A loop tyrosine stood out at the binding site on the target, a DUF4384 domain-containing protein from Flavobteriales. Both ends of the starting binder, a 63-residue design with three helices, converged on this ring, next to a hydrophobic patch covered by the binder's third helix. All structures and effects on binding described here were a structure prediction model's estimates, presumably reasonable but never measured.

Target sequence: MKKILLIFTSISTTLYFSQEVVLSQYDLLGGTFSNSVKSSTGRSLNYDEISGSPYLDKSFKEAKIAKNYQNTLVRYNSFKDDVEFKNEANNEIMVIPKEDKFKTIEILSPKQKLVLLNLDGEYGYYYEVLDGTVSLYKKTKINFIDARPASTPYGSDQPASFSNPVISYYIVNGNKSIKNPRNQKDLIQQMPEKKEVLTSFFKENKIKFDKEEDMKKLVMFLNQN

Starting binder sequence: QEPPAMSDDELDREAREFMERLRSSRERQEFMRRRRGEGASDAEAEEVIFQYLRDFFLLLQRQ

In silico complex, binder last:
Amino acid sequence: MKKILLIFTSISTTLYFSQEVVLSQYDLLGGTFSNSVKSSTGRSLNYDEISGSPYLDKSFKEAKIAKNYQNTLVRYNSFKDDVEFKNEANNEIMVIPKEDKFKTIEILSPKQKLVLLNLDGEYGYYYEVLDGTVSLYKKTKINFIDARPASTPYGSDQPASFSNPVISYYIVNGNKSIKNPRNQKDLIQQMPEKKEVLTSFFKENKIKFDKEEDMKKLVMFLNQN
Amino acid sequence: QEPPAMSDDELDREAREFMERLRSSRERQEFMRRRRGEGASDAEAEEVIFQYLRDFFLLLQRQ
Repeated sequence: MKKILLIFTSISTTLYFSQEVVLSQYDLLGGTFSNSVKSSTGRSLNYDEISGSPYLDKSFKEAKIAKNYQNTLVRYNSFKDDVEFKNEANNEIMVIPKEDKFKTIEILSPKQKLVLLNLDGEYGYYYEVLDGTVSLYKKTKINFIDARPASTPYGSDQPASFSNPVISYYIVNGNKSIKNPRNQKDLIQQMPEKKEVLTSFFKENKIKFDKEEDMKKLVMFLNQN
Repeated sequence: QEPPAMSDDELDREAREFMERLRSSRERQEFMRRRRGEGASDAEAEEVIFQYLRDFFLLLQRQ
């Protein structure tokens, strides 16, 4: 009797101790680091199994992540739209929460700035290309492309891959944002109050809307006029 | 320049402040509901959140 009771008490204590609560960043903040992607077949693919990369730059770079915080090693994940940081003690990778405290992430070298914004209903990180009364932001998006069998007998199967980066520009003036203007007509239709000055500017300047330096020149003009 | 690392008291205050900002978050509310269903008091569940956030902010302070 007593020996059986002691065994049950010991087992109950062990089971209680082994059932410790584990809290993850996902349970608390709605996001966590993951190096896997769920395919259309339901199988999880590790990033290593997927050709290409979810990163423009895989390296972790020193950044200022908030006022009064020490600098932290970060990288931007263009597939997940997350800023990842590394715990150097155990090499664990974690995600910076999308909160106002961490609204601006300043990578120090090469100098890059990521800002949490809601532009045209799309909340997330944007690269700040030029800051001013009129600002220029850039989103770099990498997509997952699922594996597909060859469409012809002579073709090759297409393995799962990350896409080439898709770059979109945003011109921001106050509460108004202009998403990915394609050409002069599109821009002027979205900024009719500046039609006359823009028409004159485009007569004097050939702007390619897919070139960052040309978009900077355009936004610099908008800040002066 | 770079500020000094946070003291233990500063980490405690930072974690409590952030925990209060998360009070209305869906994820925190779902965690609290799950913990209640498992028989935890709110105080026990909140202590788990506090320790997680404190450790998280400590990691953000390391170079």

Each mutant carried one substitution in the binder and was compared with the incumbent, the best design up to that point.

F56L replaced a third-helix phenylalanine that lay against target F85, M94 and P97. It yielded a binder predicted to grip the target far less firmly than the incumbent. The mutant could not be placed reliably on the target. Leucine kept the position hydrophobic, so the patch probably required the size or flat face of the ring.

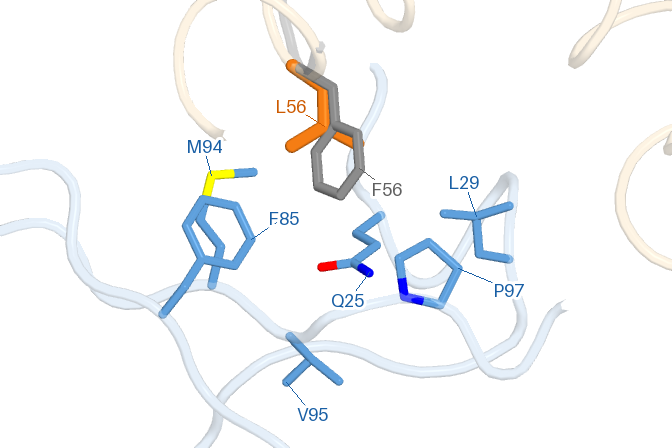
F56L laid onto the earlier pose, with the old side chain gray, the new one orange and target residues, including F85, M94 and P97, blue. Only one of the repeated predictions is pictured each time, with dashes for its possible hydrogen bonds; the description keeps to bonds found in a majority of the models.

L60S altered a leucine just past the third helix, which nestled among target I65, Y69 (the loop tyrosine), F85 and F102 and hydrogen-bonded through its backbone to target T72. In brief, the prediction was much worse. No dependable binding arrangement emerged, presumably because a small, polar serine could not fill this nonpolar hollow.

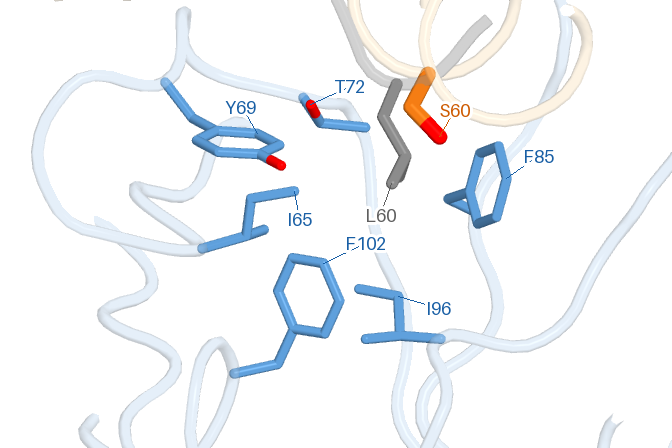
L60S laid onto the earlier pose, among target I65, Y69, F85 and F102.

Q63L changed the binder's last residue, a glutamine that only grazed target E88. The computed effect on the binder's hold was a severe loosening. The mutant's position on the target was uncertain, and the faint original contact did not explain so large a loss.

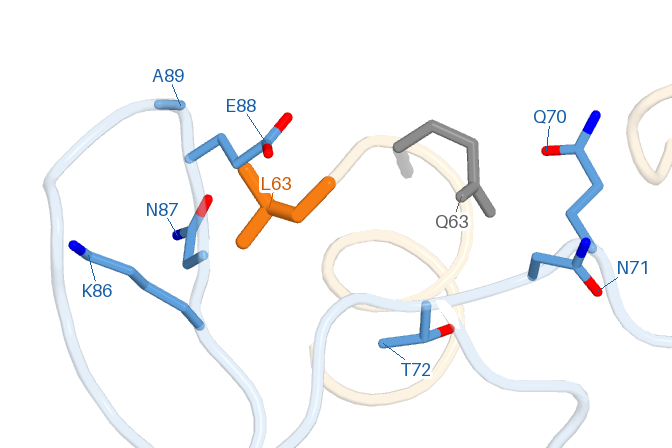
Q63L laid onto the earlier pose, near target Q70, N87 and E88.

D55R reversed the charge of a third-helix aspartate that had no stable partner on the target. Carrying it, the binder was expected to attach more firmly, and this mutant became the incumbent. The arginine formed a salt bridge with target E92 and rested on M94, suggesting that both its charge and its reach helped. The binder also shifted, and its E2 no longer sat near the like-charged target E62.

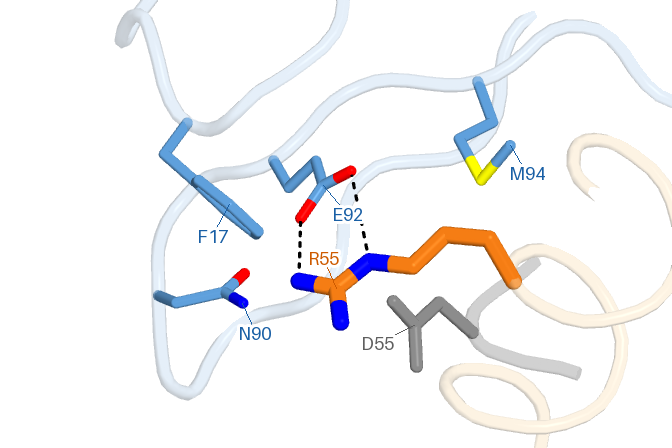
D55R with target N90, E92 and M94.

F18S removed a first-helix ring that now leaned on target P97, E99, K101 and F102. The result was a better binder by prediction, and the substitution was kept alongside D55R. The serine hydrogen-bonded to target E99 as the pose adjusted. A small polar group may have suited this charged rim better than a bulky ring, even though binder R21 came close to the similarly positive target K101.

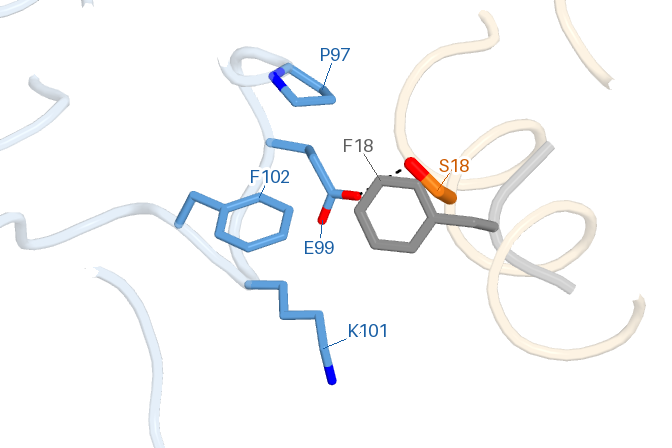
F18S with target P97, E99, K101 and F102.

F57V exchanged a third-helix phenylalanine in contact with target Y69, K101 and F102. The resulting binder was modelled as gripping much less firmly than the incumbent. Valine only brushed target Y69, and in the altered pose binder L60 lost target F102 while binder Q61 lost its backbone hydrogen bond with target Q70. The short, branched side chain apparently could not span the space the ring had filled.

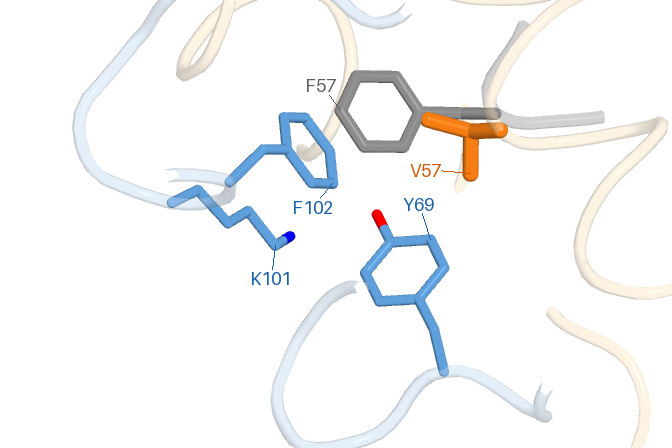
F57V with target Y69, K101 and F102.

F57Y added a hydroxyl to the same ring, between target Y69, K101 and F102. In a word, predicted binding was better, and the mutant took over as incumbent. The tyrosine retained those partners, while a shift brought second-helix residues E27, R28 and R34 onto target Y26. It plausibly preserved aromatic packing while suiting a partly polar edge, although the gain may have come from the more distant contacts.

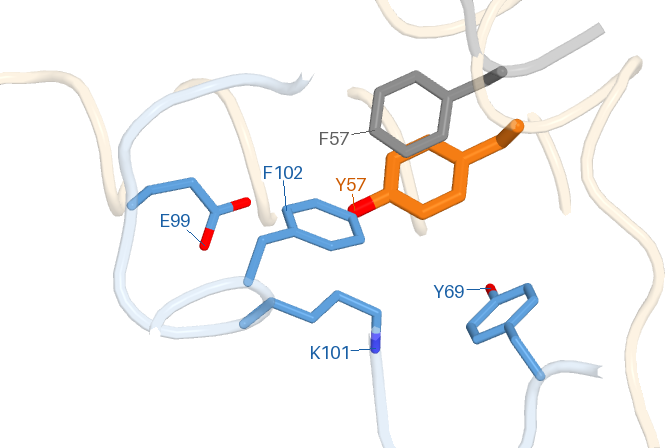
F57Y with target Y69, E99, K101 and F102.

R62Q neutralized an arginine in the binder's tail that lay on target Y69. The modelled hold was neither appreciably tighter nor looser, so the incumbent stayed. Glutamine made only glancing contact with target N87; binder Q61 let go of target Q70, and binder L60 picked up target T72. The arginine therefore seemed dispensable.

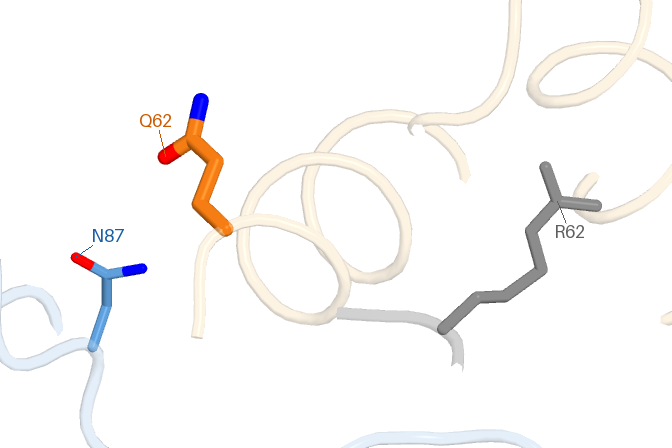
R62Q near target N87, with the old binder laid onto the new pose.

F56E put a glutamate in place of the ring now surrounded by target F85, M94, I96, P97 and F102. With this substitution, the binder was predicted to attach far less firmly. No trustworthy pose was obtained. Burying a carboxylate among nonpolar groups is costly, and together with F56L the result pointed to a need for an aromatic side chain here.

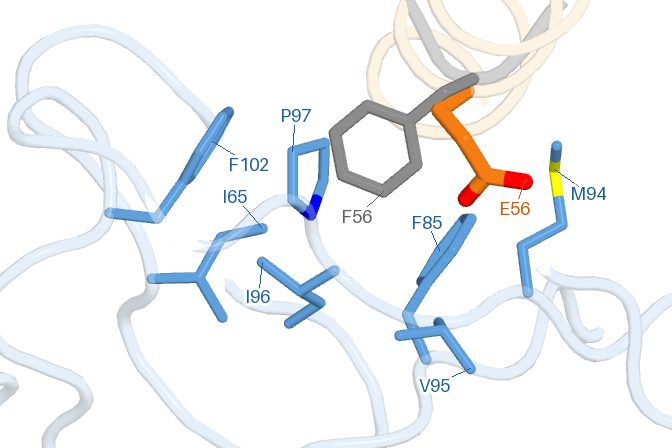
F56E laid onto the earlier pose, among target F85, M94, I96, P97 and F102.

P3H replaced a proline near the binder's amino terminus that by then only skimmed target Q70. There was essentially no change in computed binding, and the substitution was not kept. Histidine touched the same residue just as lightly, consistent with a peripheral position that contributed little.

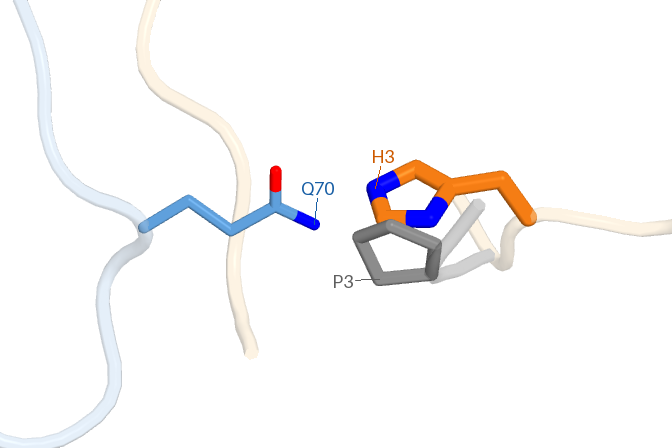
P3H beside target Q70.

I49S altered a third-helix isoleucine that pressed against target Y26. It gave a binder expected to grip less firmly than the incumbent. Serine found no lasting contact, and as the binder moved, its E27, R28 and F31 also left target Y26. The isoleucine had probably helped hold a cluster of side chains around that ring, and new contacts from binder F31 to target L28 and L29 did not appear to compensate.

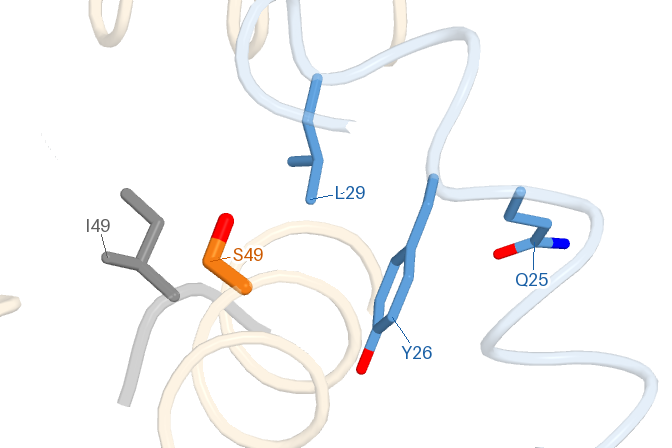
I49S with target Q25, Y26 and L29.

R21H exchanged a first-helix arginine that formed a salt bridge with target E99 but also lay against the positive target K101. The predicted effect was best summed up as neutral, and the incumbent was retained. Histidine hydrogen-bonded to target E99, while K101 gained a salt bridge with binder E17 and a hydrogen bond with binder Y57. These gains and the relief of repulsion may have balanced the lost ion pair.

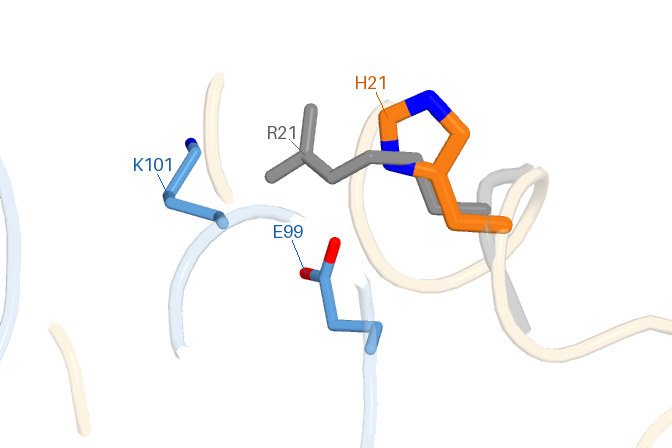
R21H with target E99 and K101.

Y52L removed a third-helix tyrosine that hydrogen-bonded to the backbone of target L23 and V95 and lay along target L23, S24, Q25 and M94. Its effect was a looser predicted hold. Leucine scarcely reached target G31, T32 and M94, and binder E27 and R28 slid off target Y26. The loss of both the ring and its hydrogen bonds was the likely cause, though this mutant could not separate the two.

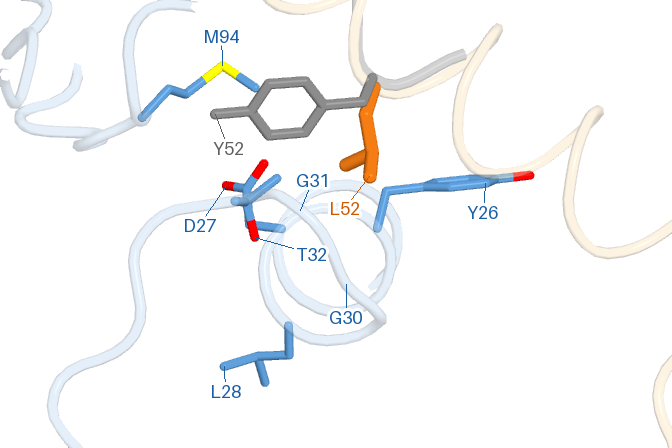
Y52L with target Y26, G31, T32 and M94.

Y57N placed an asparagine where the incumbent's tyrosine met target Y69, K101 and F102. A binder bearing it was computed to attach much less firmly. Asparagine hydrogen-bonded to target Y69 but did not reproduce the packing, and the pose changed. As with valine, the inference was that this position needed a ring, for which polarity alone was no substitute.

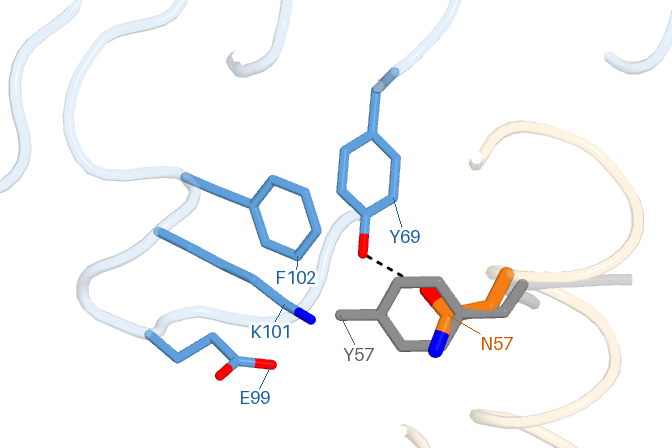
Y57N with target Y69, E99, K101 and F102.

R55L replaced the arginine that paired with target E92 and lay across target F8 and M94. The prediction was a far worse binder. Leucine kept no consistent contact, and in the displaced pose binder E27 lost its salt bridge with target K98. Since neither aspartate nor leucine engaged the target from here, a long, positive side chain seemed to be what mattered.

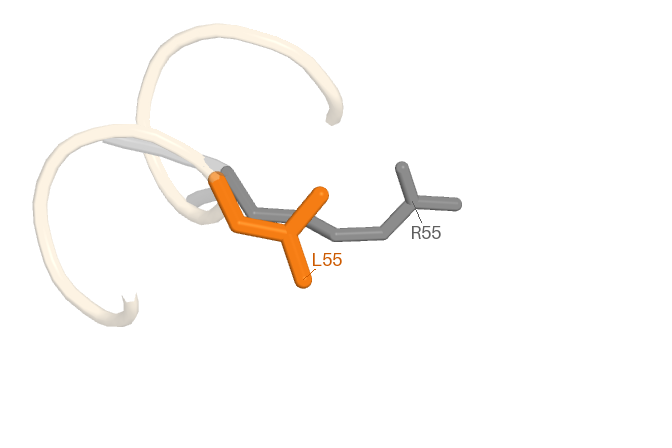
R55L, with the old binder laid onto the new pose and no target residue near enough to be drawn.

The best design overall combined F18S, D55R and F57Y. It was predicted to bind far better than the starting binder, and its interface was modelled with confidence.

Final binder sequence: QEPPAMSDDELDREARESMERLRSSRERQEFMRRRRGEGASDAEAEEVIFQYLRRFYLLLQRQ

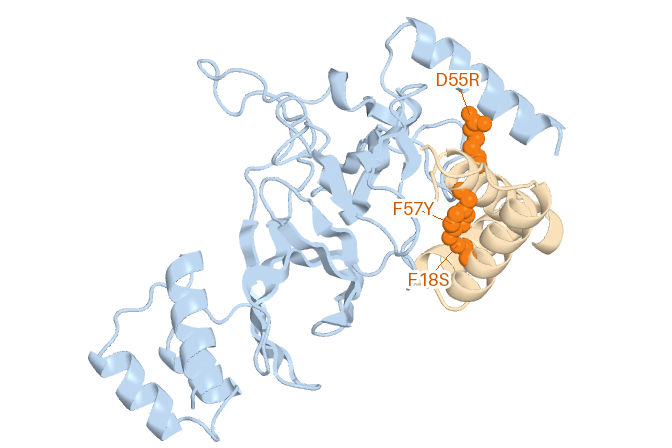
The final complex, with the target pale blue, the binder pale orange and the side chains introduced by F18S, D55R and F57Y as orange spheres.

Taken together, the predictions favored an interface carried by the binder's third helix and the residues just beyond it. At its center were a phenylalanine at 56, on the target patch around F85, M94 and P97, and a leucine at 60, among target I65, Y69, F85 and F102. Around these, the preferred side chains were an aromatic at 57, best a tyrosine, against target Y69; an arginine at 55 facing target E92; a tyrosine at 52 reaching the target backbone; and a hydrophobic isoleucine at 49 beside target Y26. At the charged rim near target E99, serine was favored over phenylalanine at binder position 18, while positions 3, 21 and 62 tolerated the one alternative each received. The predictions argued against giving up the rings at 52, 56 or 57, placing serine at 49 or 60, removing the long positive side chain at 55 and, for reasons that remained unclear, ending the binder with leucine.